# Side-chain replacements in a minibinder against a heme-binding protein

The target, a heme-binding protein from Alphaproteobacteria: MTLDEKPTILSLERAETMIAAGFRKGGELGLKPLSIAVLDAGGHLLAFGRQDGSSIMRPQIAIAKASGALGLGVSSRTIGEMAGERPSFIAALHRLSPQGLLPAAGGLLVADSEGRLLGAIGVTGDTSDNDELCALAGVAEAGFTTPG

The starting minibinder, 88 residues long: DPRLEQLFDGLVDLLQQARAVARRAAPGATDDHRREVDRLHRQFYAALKEYRAYARERVRDPMLREGALFLANAAERYFKMAYNDVKN

Folding the sequences together gives this model.
């Protein structure tokens, strides 16, 4: 490990690696066209990719999955489980979430090997379970982990 | 619980104020922006302390108490994001 890198900052190059790997995973699984967003630790869009044929409304969905995960500190799958159990609680969470909240799998926290939070990834375009598989593949290929 | 809701509304209001400062500071933070968000930081953490204390001491239903404390943690994460946008 060298000190000339910024290990607590998610680079554009790493974000693009995650997106490409997520798309490759979708191809391996034969999925519908995907859209993938990567946010930095401040919740700002760092990179976005949209496969041909993915809906033009997908940037907001992918961003919302990732943004919710960052703000709430859990995957968008966990947010989905919470939403199903407690509707008034999820309404309160929406008041906190500036870019919306998408309570469905496909959004993951992105952390380094020491557990430091770097940002989040959000995937949409197929089933929520398949979206999450692609997000996991992206995180792993870039050499990152996902808490929760 | 009307008191818990009132305290939560206060957190949301302070968060939205911090976000407004961050939006104005996006082209480049000024010393006025930094002073404003530092004032909001003090107010937010005072309000957060009161909210957490109320949730721990007065909310008897364990599920509602857990939810309230989760909301506090989420509010704090979002506030830090807005604060750091101005300070960094």
């Amino acid at each position: 490990m060298t000190l000339d890198e910024k290990p607590t900052i998610l680079s554009l190059e790493r974000a693009e690696t995650m997106i490409a790997a997520g798309f490759r995973k979708g191809g391996e699984l034969g999925l519908k066209p995907l859209s993938i967003a990567v946010l930095d630790a401040g919740g700002h869009l760092l990179a976005f990719g949209r496969q041909d044929g993915s809906s033009i409304m997908r940037p907001q969905i992918a961003i919302a999955k990732a943004s919710g995960a960052l703000g709430l500190g859990v995957s968008s799958r966990t947010i989905g489980e919470m939403a199903g159990e407690r509707p008034s609680f999820i309404a309160a969470l929406h008041r906190l979430s500036p870019q919306g909240l998408l309570p469905a799998a496909g959004g993951l926290l992105v952390a380094d090997s020491e557990g430091r939070l770097l940002g989040a990834i959000g995937v949409t375009g197929d089933t929520s379970d398949n979206d999450e598989l692609c997000a996991l593949a992206g995180v792993a290929e870039a050499g990152f982990t996902t808490p929760g | 619980d009307p008191r818990l809701e009132q305290l939560f509304d206060g957190l949301v209001d302070l968060l939205q104020q911090a976000r407004a400062v961050a939006r104005r500071a996006a082209p480049g933070a000024t010393d006025d922006h930094r002073r404003e968000v530092d004032r909001l930081h003090r107010q937010f953490y005072a309000a957060l302390k009161e909210y957490r204390a109320y949730a721990r001491e007065r909310v008897r239903d364990p599920m509602l108490r857990e939810g309230a404390l989760f909301l506090a943690n989420a509010a704090e994460r979002y506030f830090k994001m807005a604060y750091n946008d101005v300070k960094n």

The site on the target includes a helical stretch carrying Phe89, Ala92, Leu93, Arg95 and Leu96, followed by a loop with Ser97 and Pro98. Nearby are a second helical patch, from Leu70 to Leu72, and the loop residues His44 and Arg86. The binder meets this surface with helices 1 and 3.

All structures and binding effects described here are model predictions, and experiments might show otherwise. Each variant makes one replacement in the template, the best design so far, and is compared with it. The first template is the starting design.

1. Changing alanine 74 to histidine, in helix 3, is predicted to diminish binding sharply. Both side chains touch the target's Leu72, but the binder's Phe70 now loses target Leu72 and Val74, and its Met63 loses a backbone hydrogen bond to target Arg86. The ring may be too bulky here.

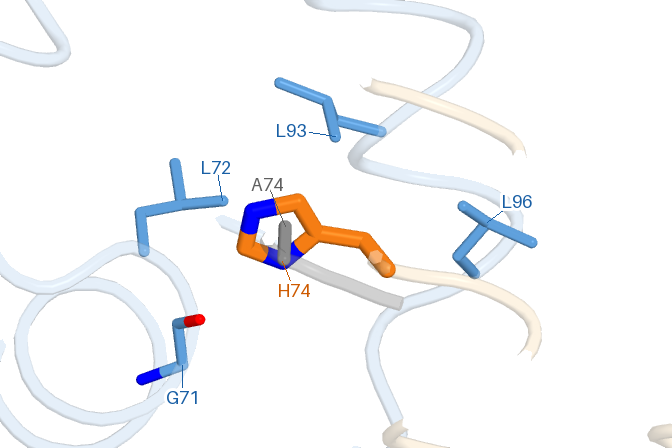
Alanine 74 to histidine, with the old side chain gray, the new one orange, and target Gly71, Leu72, Leu93 and Leu96 blue. Throughout, dashed lines are the polar contacts of just the one model drawn; a bond that most other predictions lack is treated as absent in the text.

2. With aspartate 85 to glutamate, near the end of helix 3, predicted affinity falls. Glutamate keeps the hydrogen bond to target His44 and adds some packing, but the binder's Arg77 loses its hydrogen bond to the backbone of target Leu72. The longer side chain may shift the helix.

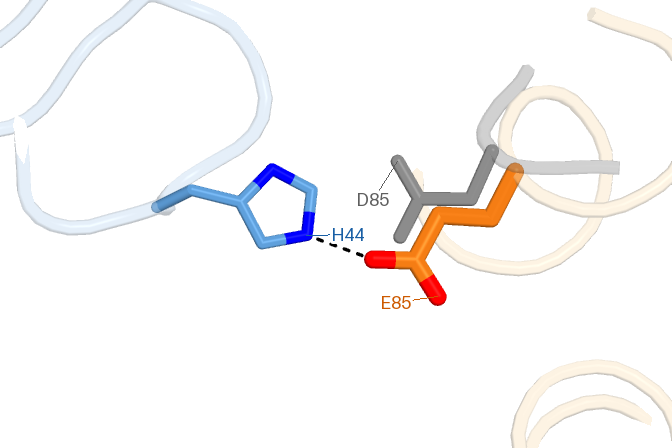
Aspartate 85 to glutamate, beside target His44.

3. Replacing phenylalanine 8 with isoleucine, in helix 1, is expected to hurt badly. The ring lies against target Ala92, Arg95 and Leu96, whereas isoleucine only grazes Arg95. The binder's Leu71 also trades target Phe89 for Leu96. A shorter, branched side chain apparently cannot cover this patch.

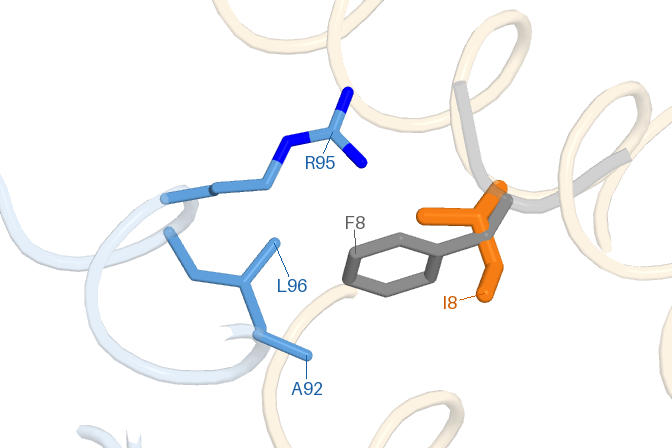
Phenylalanine 8 to isoleucine, with target Ala92, Arg95 and Leu96.

4. The variant with phenylalanine 8 to histidine comes out far behind in the prediction. Histidine just brushes target Ala92 and Arg95 and loses Leu96. Taken with isoleucine, this suggests that the position needs a large, nonpolar face, which neither hydrophobicity nor aromaticity alone guarantees.

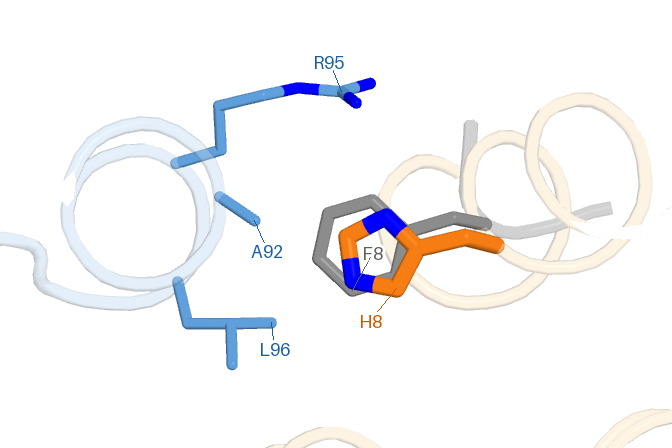
Phenylalanine 8 to histidine, near target Ala92, Arg95 and Leu96.

5. In helix 3, arginine 77 to tryptophan is predicted to be strongly deleterious. Arginine rests against target Gly71 and donates a hydrogen bond to the Leu72 backbone. Tryptophan reaches target Leu70 and Gly71 but lacks that bond, and the binder's Met81 loses Leu70, perhaps crowded out by the indole.

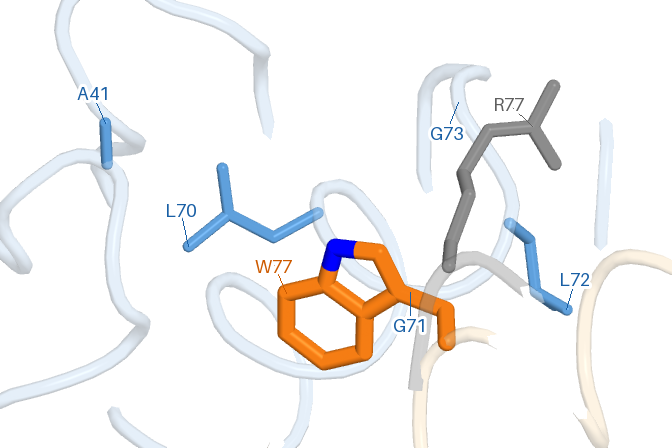
Arginine 77 to tryptophan, with target Leu70, Gly71 and Leu72.

6. Predicted affinity falls on changing aspartate 85 to serine. Serine seems too short to reach target His44 and makes no lasting contact with the target. The hydrogen bonds from the binder's Met63 and Arg77 disappear as well.

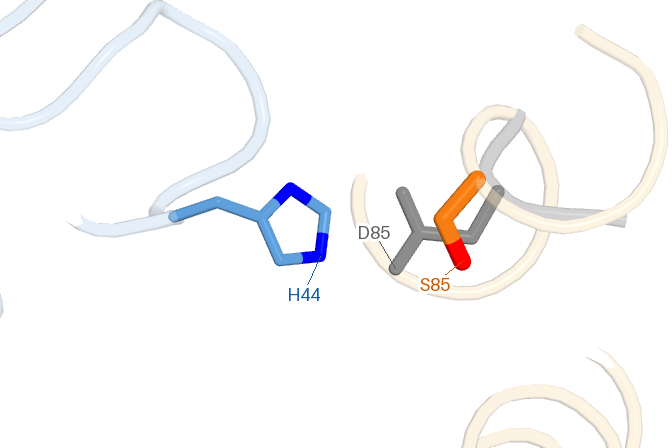
Aspartate 85 to serine, shown with target His44.

7. Arginine 19 to aspartate, in helix 1, is predicted to diminish binding greatly. Arginine touches target Pro98 and hydrogen-bonds to the backbone of Leu96, where a helix ends. Aspartate keeps only Pro98, and the binder's Arg77 loses its backbone partner too. Carbonyls exposed at a helix end generally suit a positive donor and disfavor a carboxylate.

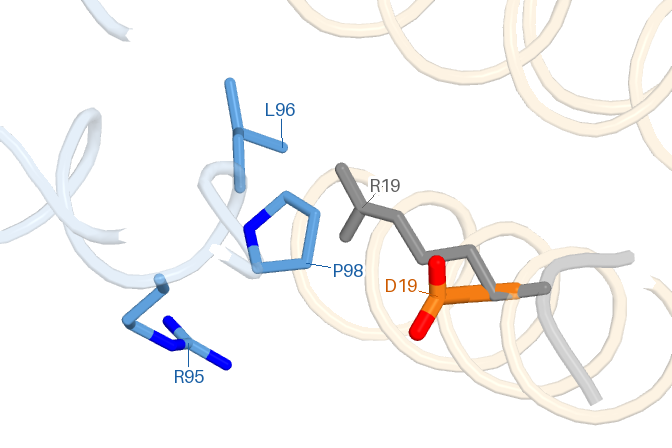
Arginine 19 to aspartate, with target Arg95, Leu96 and Pro98.

8. Exchanging leucine 15 for glutamine, also in helix 1, is expected to hurt considerably. A firm contact with target Leu96 becomes a marginal one. The two side chains are broadly similar in size, so the likely cost is putting a polar amide against a hydrophobic partner.

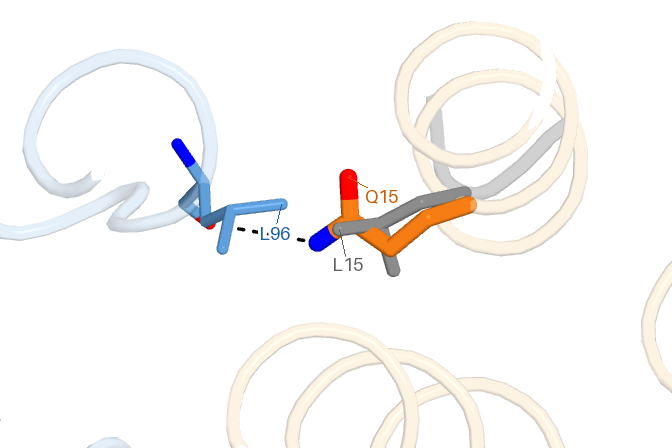
Leucine 15 to glutamine, beside target Leu96.

9. The variant with arginine 77 to glutamine comes out behind in the prediction. Glutamine still sits against target Gly71, but the hydrogen bond to the Leu72 backbone is gone. Its amide can donate hydrogen bonds, yet it probably lacks the reach.

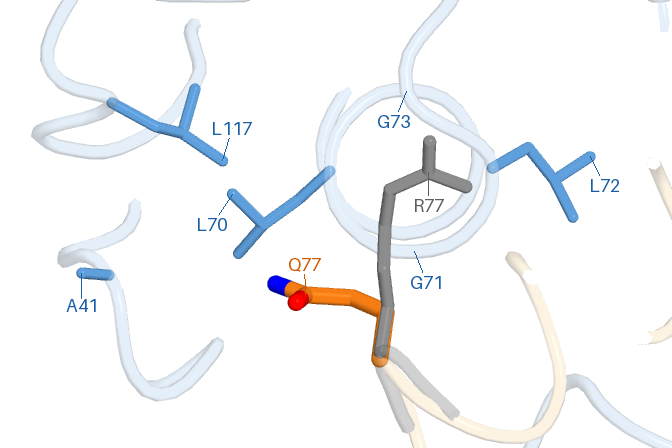
Arginine 77 to glutamine, near target Leu70, Gly71, Leu72 and Gly73.

10. With alanine 75 to isoleucine, in helix 3, predicted affinity falls steeply. Isoleucine still meets target Leu96, but the binder's Leu15 loses that residue, its Phe8 loses target Ala92, and its Met63 loses its hydrogen bond. The added bulk plausibly wedges helix 1 away from the target.

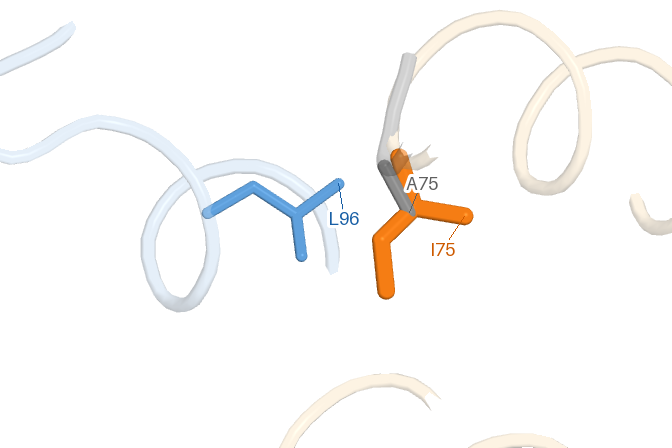
Alanine 75 to isoleucine, against target Leu96.

11. Arginine 19 to leucine is predicted to be deleterious. Leucine retains target Pro98, and the binder's Val12 gains a contact with target Arg95. A hydrocarbon cannot hydrogen-bond to the Leu96 backbone, however, and the extra packing does not appear to compensate.

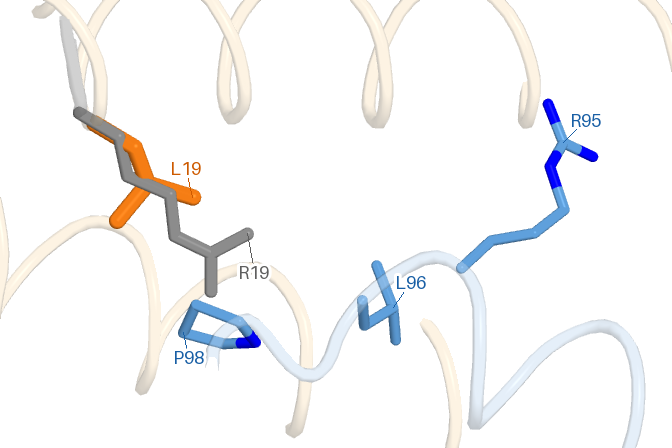
Arginine 19 to leucine, with target Arg95, Leu96 and Pro98.

12. Changing aspartate 85 to asparagine is expected to hurt. The amide touches target His44 without hydrogen-bonding to it, and the binder's Met63 lets go of target Arg86. Since asparagine nearly matches aspartate in shape, the charge may matter, while the glutamate variant suggests that length does too.

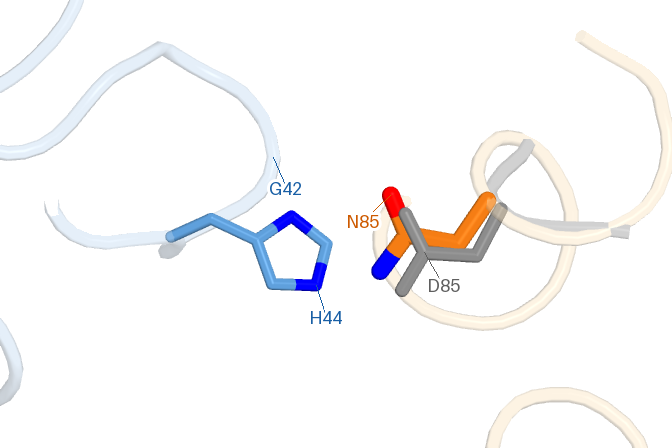
Aspartate 85 to asparagine, near target Gly42 and His44.

13. Methionine 63 to valine, in helix 3, is predicted to be about neutral, and the template stays. Methionine contacts target Arg86 and hydrogen-bonds to it through its own backbone, while valine holds no consistent target contact. These interactions seem dispensable, so their loss in earlier variants probably does not explain those outcomes.

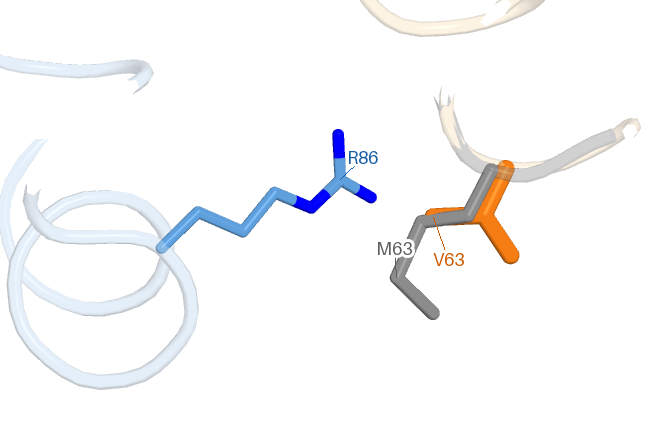
Methionine 63 to valine, shown with target Arg86.

14. Further along helix 3, methionine 81 to histidine is predicted to diminish binding markedly. The side chain leaves target Leu70 for Gly42, and the binder's Arg77 loses its hydrogen bond to target Leu72. A flexible, nonpolar chain presumably fits Leu70 better than a rigid, polar ring.

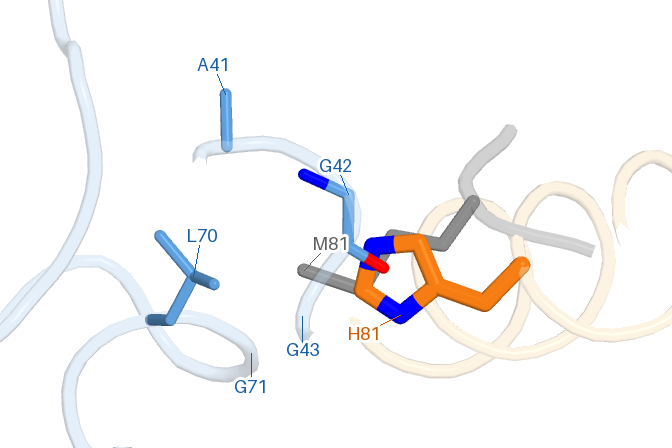
Methionine 81 to histidine, with target Gly42, Leu70 and Gly71.

15. The variant with arginine 19 to phenylalanine comes out far behind in the prediction. Like aspartate and leucine, phenylalanine keeps target Pro98 but forfeits the hydrogen bond to the Leu96 backbone, a likely shared cause. The contacts do not explain why it fares worse than leucine.

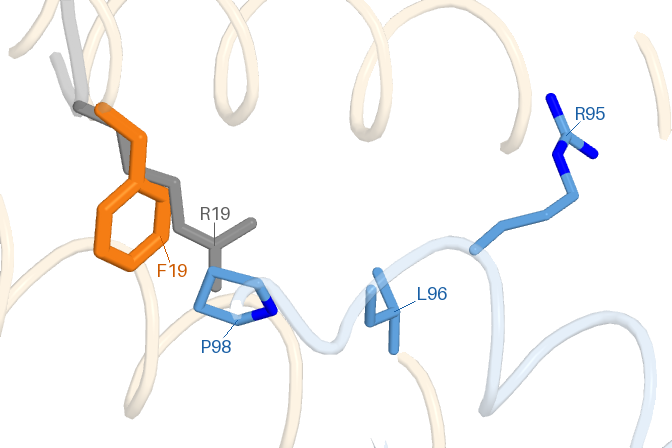
Arginine 19 to phenylalanine, near target Arg95, Leu96 and Pro98.

16. Predicted affinity falls with aspartate 9 to glutamate, in helix 1. The salt bridge to target Arg95 survives, but the binder's Phe8 loses Arg95 and its Met63 no longer rests against target Arg86. The longer acid may hold Arg95 in a position less suited to the neighboring ring.

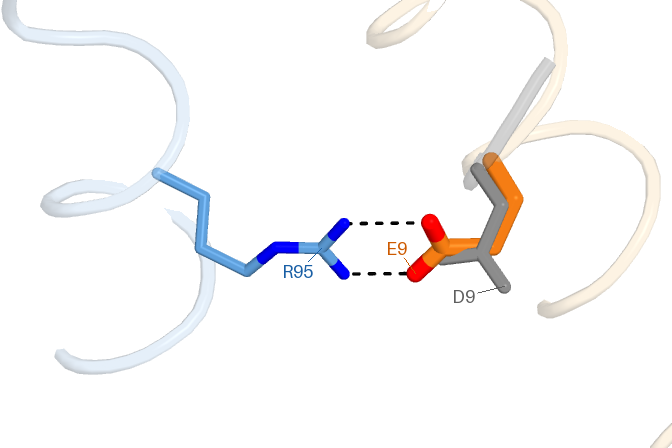
Aspartate 9 to glutamate, beside target Arg95.

17. Replacing arginine 77 with lysine is expected to hurt. Lysine only skims target Gly71 and Gly73 and makes no hydrogen bond to Leu72. Positive charge alone seems insufficient, and all three replacements here point to the reach and geometry of the guanidinium group.

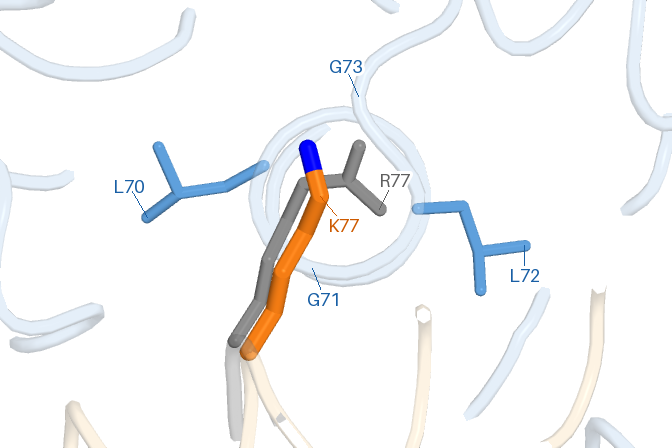
Arginine 77 to lysine, with target Gly71, Leu72 and Gly73.

18. Phenylalanine 70 to valine, in helix 3, is predicted to boost binding, and this variant becomes the template. The ring touches target Leu72, Val74, Met82, Phe89 and Leu93, while valine keeps only Phe89. Meanwhile the binder's Glu66 gains a salt bridge to target Arg86. That bridge may contribute, or the ring may have been crowded, since a long list of contacts need not mean a comfortable fit.

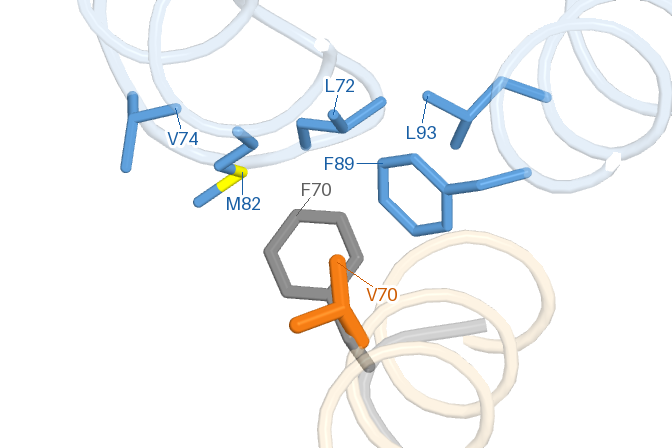
Phenylalanine 70 to valine, among target Leu72, Val74, Met82, Phe89 and Leu93.

19. Changing tyrosine 78 to tryptophan, in helix 3, is expected to help, and it is carried forward alongside Val70. Both rings lie against target Gly71, Leu96, Ser97 and Pro98. In the template, tyrosine also hydrogen-bonds to target Ser97 and the Ser67 backbone, and tryptophan gives up both bonds. The broader indole may fill the space well enough to outweigh them.

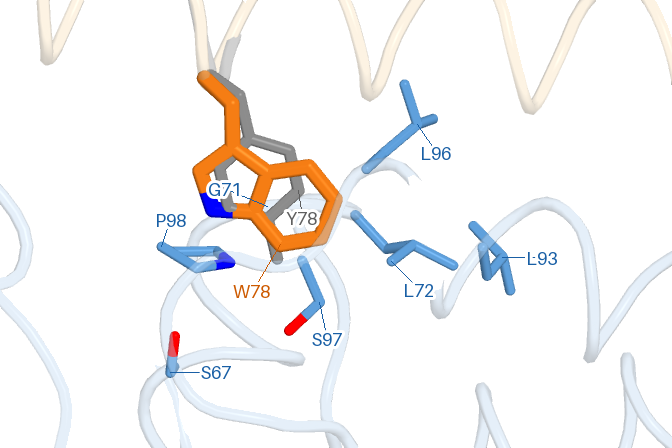
Tyrosine 78 to tryptophan, with target Ser67, Gly71, Leu96, Ser97 and Pro98.

The best design overall combines phenylalanine 70 to valine with tyrosine 78 to tryptophan. It comes out far ahead of the start in the prediction, and its interface is modelled with confidence. The Glu66 salt bridge does not appear in this final model, so it is an uncertain explanation for the gain with valine.

The final sequence: DPRLEQLFDGLVDLLQQARAVARRAAPGATDDHRREVDRLHRQFYAALKEYRAYARERVRDPMLREGALVLANAAERWFKMAYNDVKN

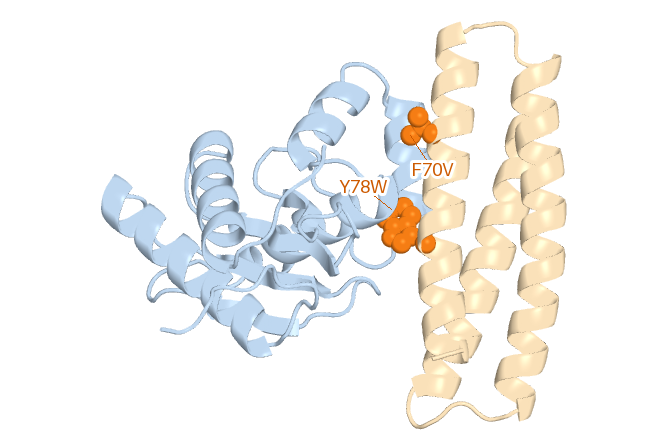
The whole final complex, with the target pale blue, the binder pale orange, and the side chains that differ from the start as orange spheres.

Against this target, the predictions favor a closely fitted hydrophobic center around its Leu96. On the binder, that means a large nonpolar ring at Phe8, an aliphatic chain at Leu15, a small side chain at Ala75 and a broad aromatic at Trp78. Nearby, they favor small Ala74 against target Leu72, compact Val70 against target Phe89, and flexible, nonpolar Met81 against target Leu70. The binder's Leu71 also joins this surface, though it is never varied.

Around that center, the predictions favor the binder's Arg19 and Arg77, which hydrogen-bond to the target backbone at Leu96 and Leu72, and its short acids Asp9 and Asp85, which pair with target Arg95 and His44. Binder position 63 appears to matter little. They disfavor extra bulk at binder positions 70, 74 and 75, polar side chains at 8, 15 and 81, and even conservative replacements of these arginines and aspartates wherever those are tried.